Scientist: A greasy patch is easy to cover, and a charged one can be matched, but this site is both at once. Valine, methionine and leucine side chains sit among threonines, a tyrosine, a lysine and glutamates, mostly on helices. A small binder has to cover the grease without stranding a charge. The target is a bacterial DUF4878 domain-containing protein, and the binder is a 78-residue minibinder.
Target sequence: MKKLLLTIVAFLFVACGGSNPEDIANKFFEGVFKGKVDNVVECFEYNQYTKEVVKGKVSMMVLTASEKAKQHGGFKSVKTKLINKTENTAKATTTLIFKDGTKIDENVSLYNKDGKWFIQM
Starting binder: DNNEEWLEALKNFYKALKKLRRELEKKVKKGDPKAKRKLKEVRRALKAVKKLIKKIENSGVPASEFLKELEFLLFFIV

Folding the sequences together gives this model.
């Protein structure tokens, strides 16, 4: 019982990967290609007026990503390499890897607010 | 390749943008200069989304042929 509870807490801390920009970029692209709309929405800063706009953009990203993956035999994985980072900003390149062996690089910009990293809209 | 799914997503996005436009219009009336710039962007997005919905509905062409038009909309995320 105690060991299982500790394991669950450890998984929750690992799943809370918003502490660095690479983890957010990975979460964003994996979420987009796996159709995890709510996970992708969490990568963006929003307020009560913009939340549904962000959800709408994410839904279209998921549909676009589905078409891209279909053209390449399916989505496989992502790898993110940090280009540069300051205390409050970051730029990264995420390599999208598809099952047909195609690799596509996507540049992403991120910013930090109150210790949390977000995708730049 | 489900155009019905694309149309639903685009129409929901259009509705969300209309709500945001109304709130930004209120803020512009109160003199918020940031809201004025965002309102211009939202109006541009509304025109683009409406045009894309019409193209998909009228043409019967798969949504994958409209990826360039969608790139404009996604530009505001990246």
């Amino acid at each position: 019982m105690k060991k299982l509870l500790l394991t669950i807490v450890a998984f929750l801390f690992v799943a809370c990967g918003g502490s660095n920009p690479e983890d957010i970029a990975n979460k964003f692209f994996e979420g987009v290609f796996k159709g995890k709309v709510d996970n992708v929405v969490e990568c963006f800063e929003y307020n009560q007026y913009t939340k549904e706009v962000v959800k709408g953009k994410v839904s279209m990203m998921v549909l676009t990503a589905s078409e891209k993956a279909k053209q390449h035999g399916g989505f496989k994985s992502v790898k993110t390499k940090l280009i540069n980072k300051t205390e409050n900003t970051a730029k990264a390149t995420t390599t999208l890897i598809f099952k047909d062996g195609t690799k596509i690089d996507e540049n992403v910009s991120l910013y930090n607010k109150d210790g949390k990293w977000f995708i730049q809209m | 390749d489900n155009n019905e799914e694309w149309l639903e997503a685009l129409k929901n996005f259009y509705k969300a943008l209309k709500k945001l436009r109304r709130e930004l219009e209120k803020k512009v009336k109160k003199g918020d200069p940031k809201a004025k710039r965002k309102l211009k962007e939202v109006r541009r997005a509304l025109k683009a989304v409406k045009k894309l919905i019409k193209k998909i509905e009228n043409s019967g062409v798969p949504a994958s042929e409209f990826l360039k038009e969608l790139e404009f909309l996604l530009f505001f995320i990246v």
What does the binder place against that surface at the outset?

Colleague: Mostly its first helix. Binder Phe13 sits in the middle, against target Val53, Gly56, Lys57 and Met60. Binder Trp6 covers Leu63 and Thr64, while Leu20 reaches Tyr49, Thr50 and Val53. From helix 3, Leu74 covers Met60 and Met61. There are blemishes: binder Asp1 lies near target Glu67, negative beside negative, and binder Glu23 puts a charge against the ring of Tyr49. Bear in mind that structures and outcomes alike are computed: each verdict condenses how a prediction model sees the interface, and none is a laboratory measurement.

Scientist: Start near the end of the chain, in the loop after helix 3. What does Ile77Pro do?

Colleague: It is predicted to improve binding, so it becomes the incumbent. Ile77 only grazes target Lys57, and Pro77 has no consistent contact with the target at all. The visible gain is next door, where binder Phe76 now lies against Lys57. The benefit may therefore come through that neighbour rather than from the proline itself.

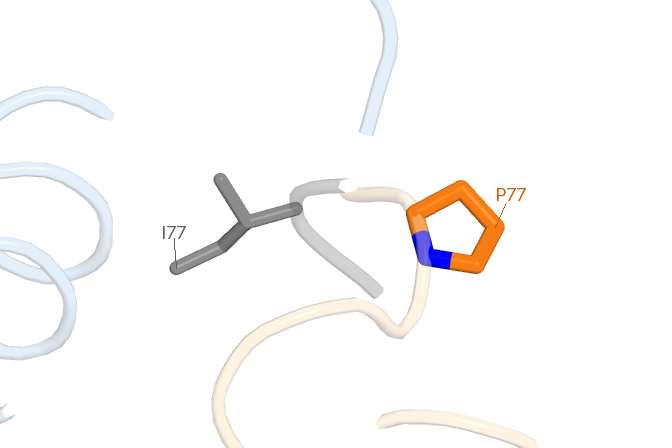
Ile77Pro, with the old side chain in gray and the new one in orange, the old binder laid onto the new pose; no target residue is close enough to be drawn in blue. These views use one predicted model apiece and draw its polar contacts as dashes; the discussion ignores those that don't recur across predictions.

Scientist: Now two positions toward the far end of helix 1, changed together: Lys19Phe + Glu23His.

Colleague: This variant scores above the incumbent, and both edits are carried forward. Lys19 has no consistent target contact, whereas Phe19 rests against Tyr49. At position 23 the contact with Tyr49 persists, but histidine makes it in place of glutamate. Both edits exchange a charged side chain for an aromatic ring near the target's own ring, which probably suits Tyr49 better. The pair arrives together, so neither edit can claim the gain.

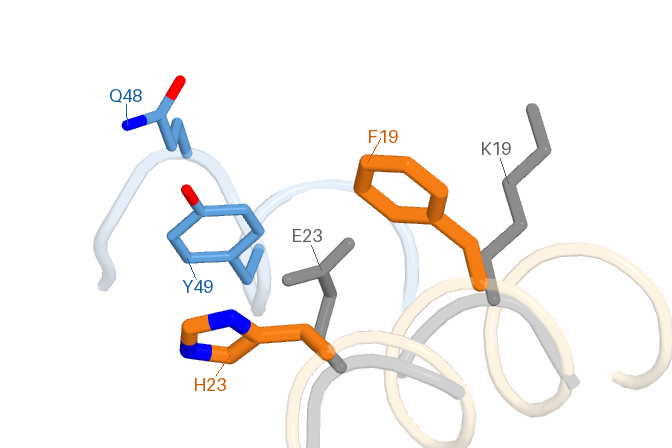
Lys19Phe and Glu23His, shown with target residues Gln48 and Tyr49.

Scientist: Next, the central phenylalanine of helix 1 and the loop phenylalanine near the end of the chain: Phe13Tyr + Phe76Glu.

Colleague: Predicted binding is about the same, so the incumbent stays. Tyr13 keeps all four of Phe13's neighbours: Val53, Gly56, Lys57 and Met60. Glu76 keeps the hydrogen bond from its backbone to Lys57 but gives up the side-chain packing there. Elsewhere, binder Ser64 and Leu67 pick up Glu67 and Thr64, while Trp6 leaves Met60 and Val78 leaves Thr50. With the central contacts intact and the rest roughly traded, a small net effect is plausible.

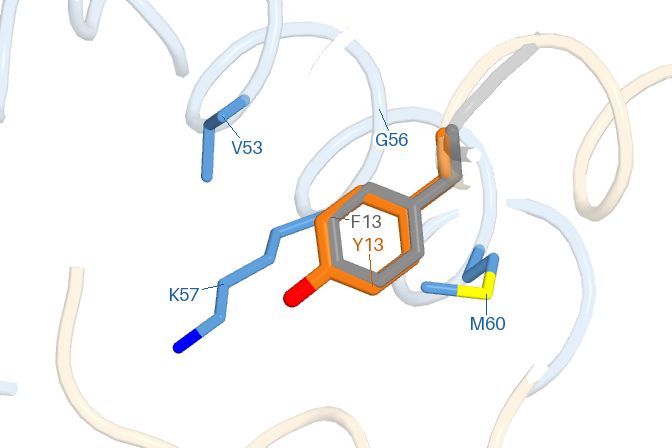
Phe13Tyr, shown with target residues Val53, Gly56, Lys57 and Met60.

Scientist: What about Leu17Tyr + Leu70Met, one edit on helix 1 and one on helix 3?

Colleague: No real change in predicted binding, and neither edit is kept. Tyr17 still covers Val53, as Leu17 does. Met70 settles against Met60, which Leu70 only brushes. Binder Ser64, Leu67 and Glu71 also gain contacts around Thr64 and Glu67. Against that, Phe13 loses Val53 and Met60, and Trp6 loses Met60. The new contacts at the edge may simply be paid for by those lost nearer the centre.

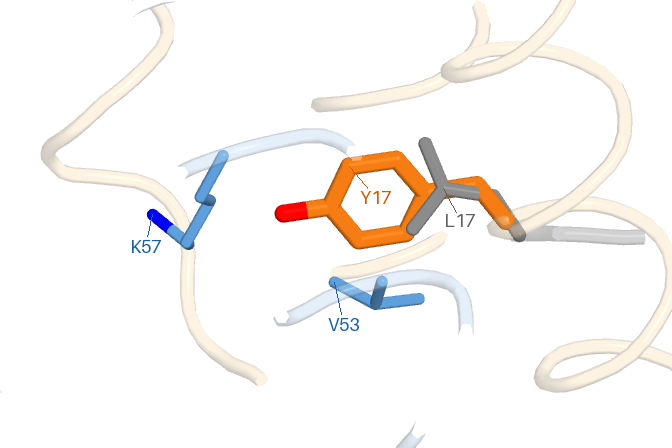
Leu17Tyr, shown with target residues Val53 and Lys57.

Scientist: Position 17 again, now smaller, with a polar swap on helix 3: Leu17Ala + Leu67Thr.

Colleague: This one ranks level with the incumbent, which remains in place. Ala17 just skims Val53, where Leu17 packs properly, and Thr67 loses the light touch that Leu67 has on Thr64. Leu10 and Phe13 each drop a contact too, with Met60 and Lys57 respectively. In return, Ser64 hydrogen-bonds to Glu67, and Leu73 rests on Met60 while its backbone hydrogen-bonds to Lys57. Those polar gains may offset the lost grease.

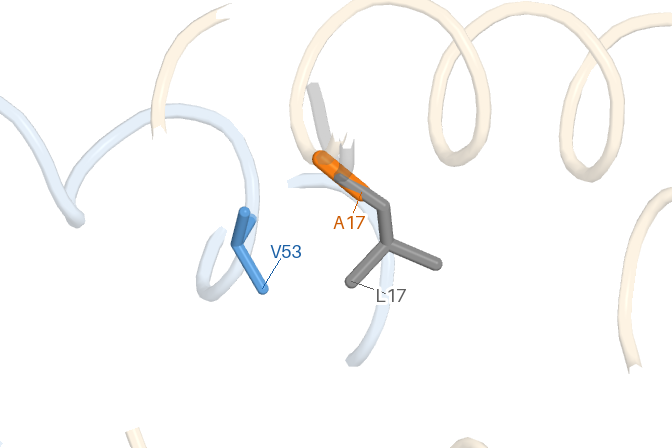
Leu17Ala, shown with target residue Val53.

Scientist: And Leu17Gly + Phe76Asp?

Colleague: Predicted binding is weaker, so both edits are dropped. Gly17 only skims Val53. Asp76 loses both the packing on Lys57 and the backbone hydrogen bond to it, leaving slight touches on Lys57 and Met121. Val78 also leaves Thr50. The missing hydrogen bond is a likely contributor, since Glu76 keeps it in the earlier variant that holds level. Still, glycine and aspartate come together here, and the drop cannot be assigned to either.

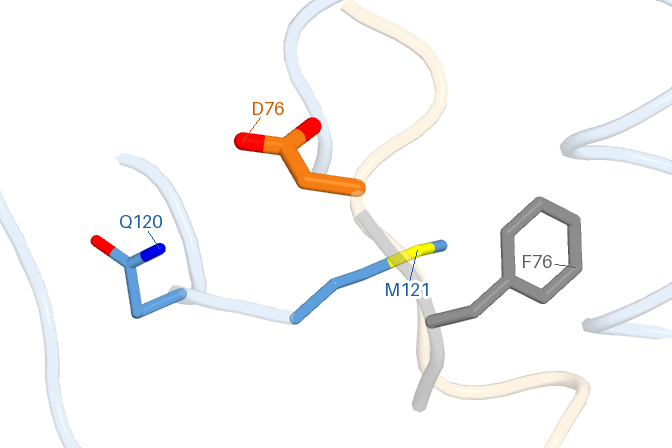
Phe76Asp, the old binder laid onto the new pose, shown with target residues Gln120 and Met121.

Scientist: Two larger side chains on helix 1, then: Asn2Phe + Ala16Leu.

Colleague: The pair is predicted to impair binding badly, and the incumbent stands. Phe2 covers Leu63, Thr64 and Glu67 but gives up the hydrogen bond that Asn2 makes to Glu67. Leu16 stays against Glu52 and Val53, just as Ala16 does. The damage shows elsewhere: Phe19 comes away from Tyr49 and Phe76 from Lys57. Val78 shifts from Thr50 to Val53, and Trp6 gains a hydrogen bond to Thr64. Added bulk may be pushing the helix out of its best fit, though the variant does not say which edit is to blame.

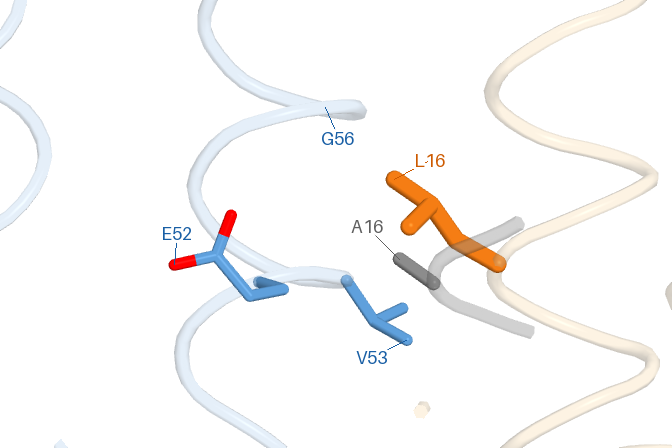
Ala16Leu, shown with target residues Glu52, Val53 and Gly56.

Scientist: Back to the Tyr49 end of helix 1, with Leu20Tyr + Lys26Arg.

Colleague: Predicted binding is stronger, and this variant becomes the incumbent with both edits kept. Tyr20 covers the same three residues as Leu20: Tyr49, Thr50 and Val53. Arg26 grazes Tyr49, where Lys26 has no consistent contact. Leu73 gains a backbone hydrogen bond to Lys57, while Leu10 leaves Met60 and Val78 leaves Thr50. An aromatic, partly polar side chain plausibly suits a patch made of a tyrosine, a threonine and a valine. The arginine may contribute as well, since nothing separates the two.

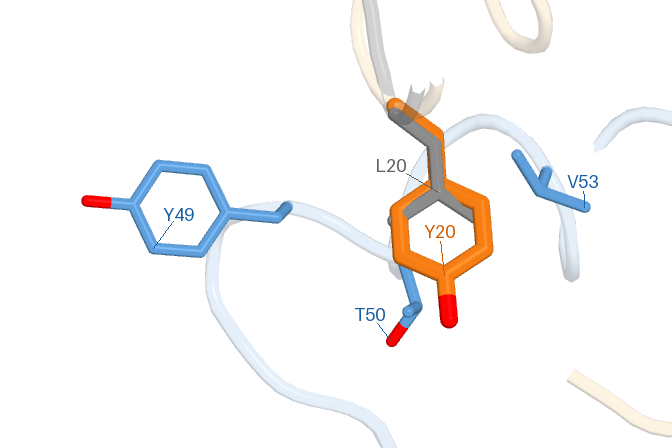
Leu20Tyr, shown with target residues Tyr49, Thr50 and Val53.

Scientist: Helix 3 now, with a single edit: Leu74Gly.

Colleague: It scores below the incumbent and is not kept. Leu74 packs against Lys57, Met60 and Met61, and its backbone hydrogen-bonds to Lys57. Gly74 merely skims those three residues and makes no such bond. The disturbance spreads: Leu73 loses its own backbone hydrogen bond to Lys57, and Asn2 and Trp6 lose theirs to Glu67. Val78 does gain Val53. With no side chain, glycine probably leaves the two methionines poorly covered, and because this edit stands alone, the predicted loss belongs to it.

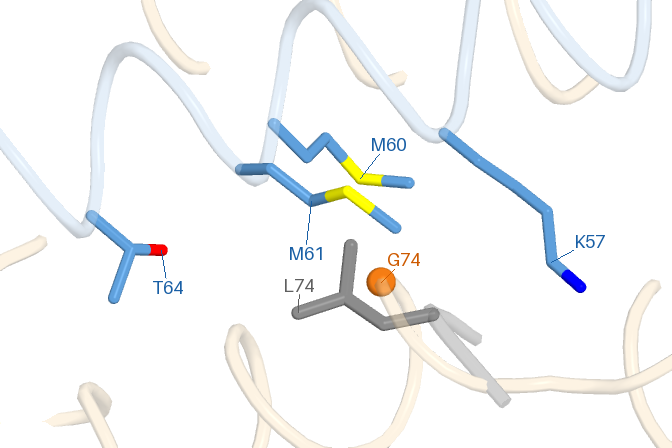
Leu74Gly, shown with target residues Lys57, Met60, Met61 and Thr64.

Scientist: The same position made large, plus a change in the loop: Leu74Trp + Phe76Tyr.

Colleague: Worse than the incumbent by prediction, so neither edit goes forward. Trp74 keeps only Met61, losing Lys57, Met60 and the backbone hydrogen bond. Tyr76 holds its backbone hydrogen bond to Lys57 but not the packing. Leu10, Ser64 and Val78 find contacts on Met60, Glu67 and Thr50, while Trp6 loses its hydrogen bond to Glu67. Tryptophan may be too big for the place leucine fills, although the tyrosine could share the fault.

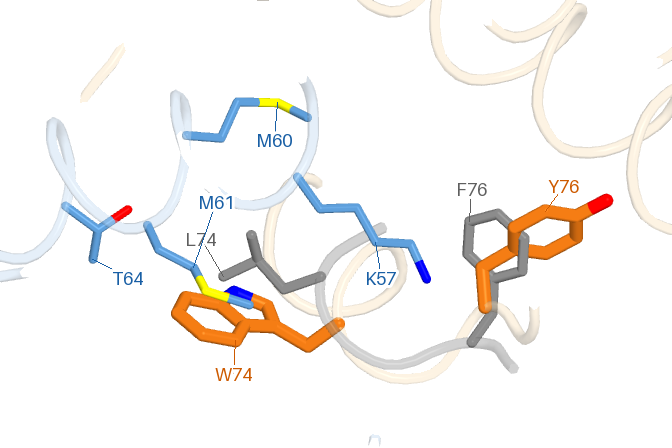
Leu74Trp and Phe76Tyr, shown with target residues Lys57, Met60, Met61 and Thr64.

Scientist: Turn to the start of helix 1, with two polar replacements: Trp6Gln + Ala9Ser.

Colleague: This variant is predicted to bind less well, and the incumbent holds. Trp6 spans Met60, Leu63 and Glu67 and also hydrogen-bonds to Glu67; Gln6 keeps only Leu63. Ser9 touches Met60 lightly, whereas Ala9 also brushes Ser59 and Leu63. Asn2 loses its bond to Glu67, Glu5 leaves Leu63 and Phe13 leaves Met60. Leu10, Ser64 and Leu67 make up some contact. Glutamine is likely too small and polar to do the indole's work, but the serine is a second suspect.

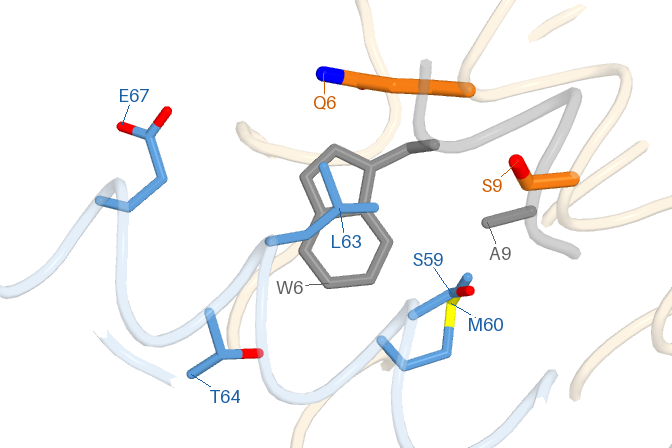
Trp6Gln and Ala9Ser, shown with target residues Ser59, Met60, Leu63, Thr64 and Glu67.

Scientist: One hydroxyl near Tyr49: Phe19Tyr by itself?

Colleague: Predicted binding hardly moves, so phenylalanine stays. Tyr19 rests against Tyr49 just as Phe19 does, and no other contact changes. The aromatic ring is common to both, and the extra hydroxyl appears to add nothing.

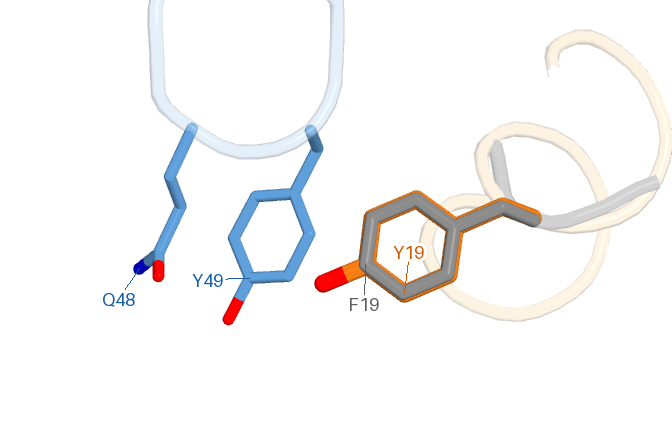
Phe19Tyr, shown with target residues Gln48 and Tyr49.

Scientist: Then Trp6Asn, also alone.

Colleague: Predicted binding is weaker, and tryptophan is retained. Asn6 touches only Leu63, losing Met60 and both the packing and the hydrogen bond at Glu67. Asn2's hydrogen bond to Glu67 goes too, along with Glu5's contact on Leu63 and Phe13's on Met60. Binder Asp1 forms a salt bridge with target Lys70, but it also ends up close to Glu67, a like charge. Asparagine is probably too small and too polar to replace the ring, and here no second edit clouds the verdict.

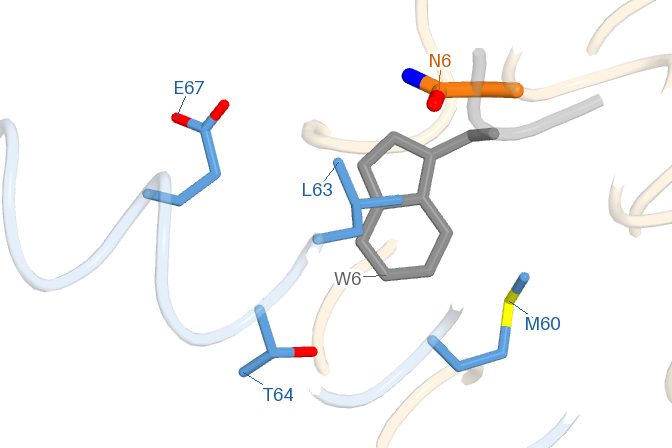
Trp6Asn, shown with target residues Met60, Leu63, Thr64 and Glu67.

Scientist: Phe13Tyr returns with a different partner, in the loop before helix 3: Phe13Tyr + Ser64Ala.

Colleague: It falls below the incumbent, and both edits are left out. Tyr13 again keeps Val53, Gly56, Lys57 and Met60. Ala64 loses the faint touch that Ser64 has on Glu67. Leu10 gains Met60, but Trp6 loses its hydrogen bond to Glu67. That lost bond may matter, yet the contacts do not fully explain the drop, especially as the earlier variant with Tyr13 holds level on an older incumbent.

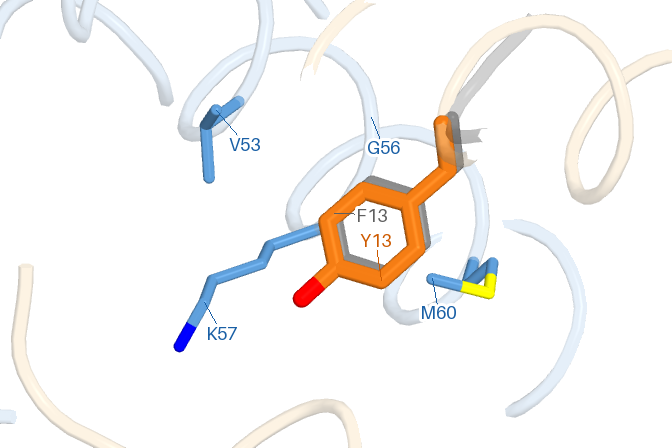
Phe13Tyr, shown with target residues Val53, Gly56, Lys57 and Met60.

Scientist: Suppose position 6 stays greasy but loses its ring: Trp6Leu + Phe19Tyr.

Colleague: The model again expects weaker binding, so the incumbent is unchanged. Leu6 holds on to Leu63 but gives up Met60, Glu67 and the hydrogen bond. Tyr19 still sits against Tyr49, and Leu10 gains Met60. Since Phe19Tyr alone makes no difference, suspicion falls on the leucine. Grease alone seems insufficient at position 6, probably because leucine offers neither the reach nor the polar group of tryptophan.

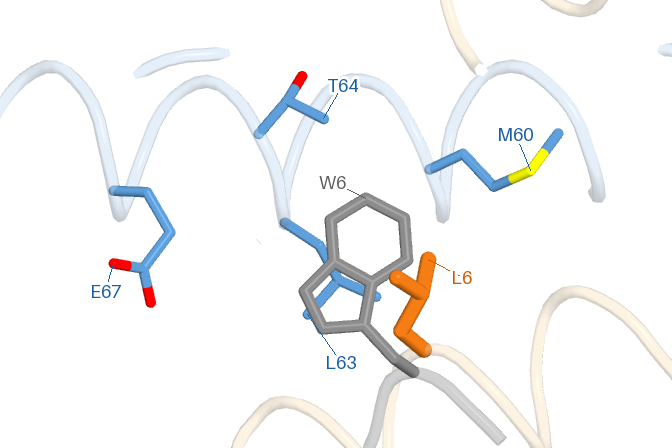
Trp6Leu, shown with target residues Met60, Leu63, Thr64 and Glu67.

Scientist: Could more grease help between the main contacts? Ala9Val + Leu73Met.

Colleague: Predicted binding is essentially level, and neither edit is adopted. Val9 packs against Ser59, Met60 and Leu63, which Ala9 only brushes. Met73 keeps the backbone hydrogen bond to Lys57 and adds packing on Met60. On contacts alone one would expect a gain, and nothing in them explains why none appears.

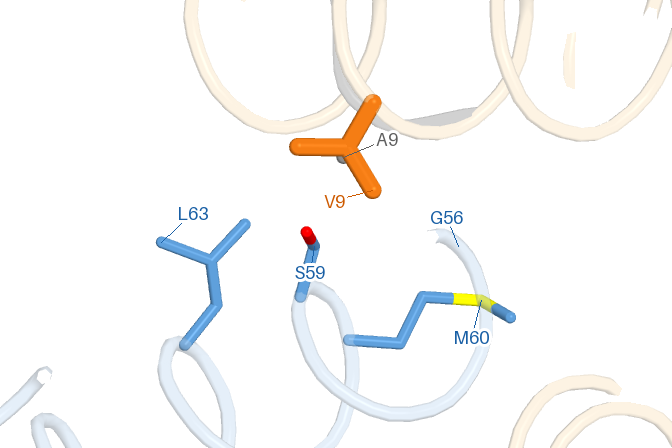
Ala9Val, shown with target residues Gly56, Ser59, Met60 and Leu63.

Scientist: A larger step at the same position, with the ring at 19 removed: Ala9Leu + Phe19Leu.

Colleague: Again no clear difference from the incumbent, which stays. Leu9 packs firmly on Ser59, Met60 and Leu63. Leu19 has no consistent contact with Tyr49, and Leu74 comes away from Lys57. Fuller packing at one end may be balancing the losses at the other, though the pair does not prove it.

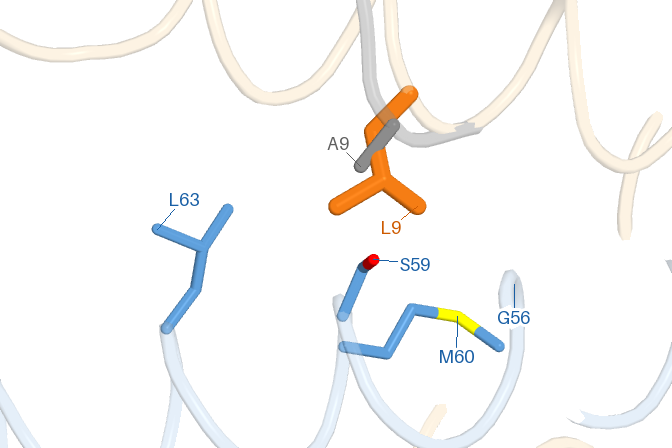
Ala9Leu, shown with target residues Gly56, Ser59, Met60 and Leu63.

Scientist: Two big aromatics, one on each helix: Ala16Tyr + Leu73Trp.

Colleague: Predicted binding is far weaker, and both are rejected. Tyr16 still lies against Glu52 and Val53. Trp73 loses the backbone hydrogen bond and only skims Lys57, and Phe76 leaves Lys57 as well. New contacts from Leu10, Leu67 and Val78 do not rescue the variant. Size is the likely trouble, as both side chains grow greatly, but the share due to each is unknown.

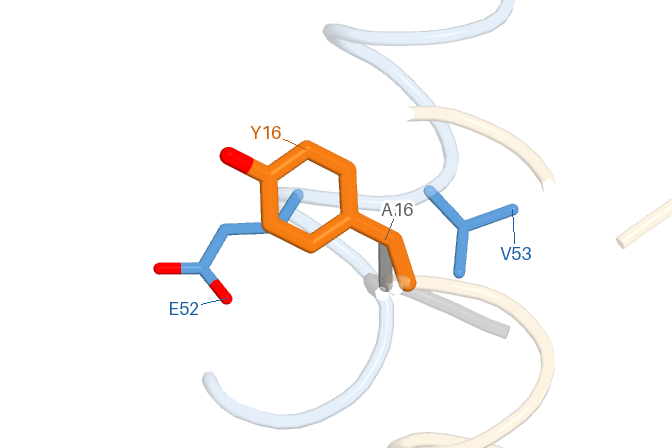
Ala16Tyr, shown with target residues Glu52 and Val53.

Scientist: And Tyr20Phe + Leu74Phe?

Colleague: This variant also scores below the incumbent, so Tyr20 and Leu74 remain. Phe20 keeps Tyr49, Thr50 and Val53. Phe74 covers Met60 and Met61 but loses the packing on Lys57 and the backbone hydrogen bond. Leu10 and Val78 gain Met60 and Val53. The lost hold on Lys57 is a reasonable suspect, though losing the hydroxyl at position 20 may also count.

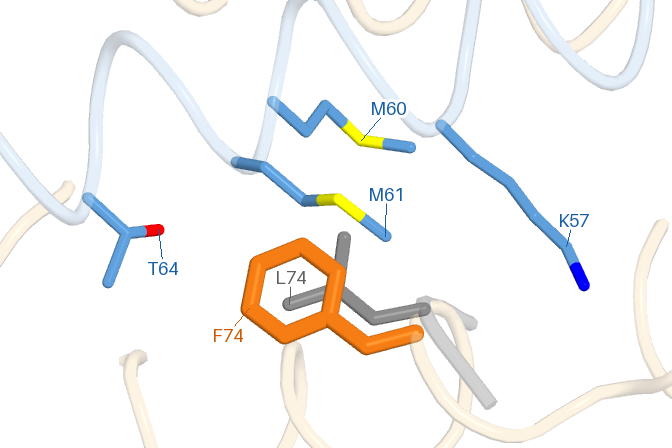
Leu74Phe, shown with target residues Lys57, Met60, Met61 and Thr64.

Scientist: Which design stands at the end, then?

Colleague: The one carrying Lys19Phe, Leu20Tyr, Glu23His, Lys26Arg and Ile77Pro. It is predicted to bind far better than the starting design, with a confidently modelled interface. Whether it binds in reality is unknown.
Final binder: DNNEEWLEALKNFYKALKFYRRHLERKVKKGDPKAKRKLKEVRRALKAVKKLIKKIENSGVPASEFLKELEFLLFFPV

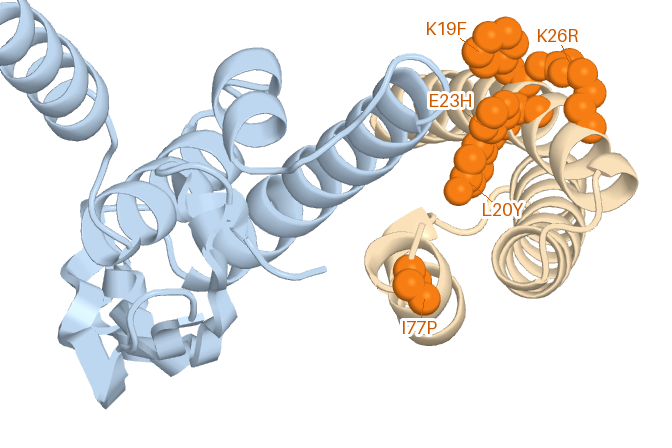
The whole final complex, with the target in pale blue, the binder in pale orange and the side chains that differ from the start as orange spheres.

Scientist: So what does this target want from a binder?

Colleague: The predictions favor a first helix that is aromatic at key points and slim between them. Position 6 wants tryptophan, to cover Met60 and Leu63 and hydrogen-bond to Glu67; asparagine alone is enough to weaken the prediction, and the variants with glutamine or leucine fall too. Position 13 wants a large ring in the centre. Phenylalanine is the safer choice, since tyrosine keeps the contacts but has a mixed record. Position 20 favors tyrosine against Tyr49, Thr50 and Val53, and histidine at 23 belongs to a favorable pair.

Scientist: And where is there freedom, or danger?

Colleague: Position 19 is forgiving: tyrosine matches phenylalanine, and even leucine holds level alongside Ala9Leu. Position 9 accepts valine or leucine without a predicted gain. Position 17 tolerates tyrosine or alanine in pairs, while glycine appears only in a weaker one. Position 16 is best left as alanine, because both variants with a bulkier residue there fall far, though each has a partner edit.

On helix 3, leucine at 74 suits Lys57, Met60 and Met61. Glycine is clearly too little, and tryptophan and phenylalanine both appear in weaker variants. Keep the backbone hydrogen bonds to Lys57 from 73, 74 and 76, with phenylalanine at 76 as the favored side chain. Above all, don't judge an edit by contact count: several variants gain contacts here without any predicted gain in binding.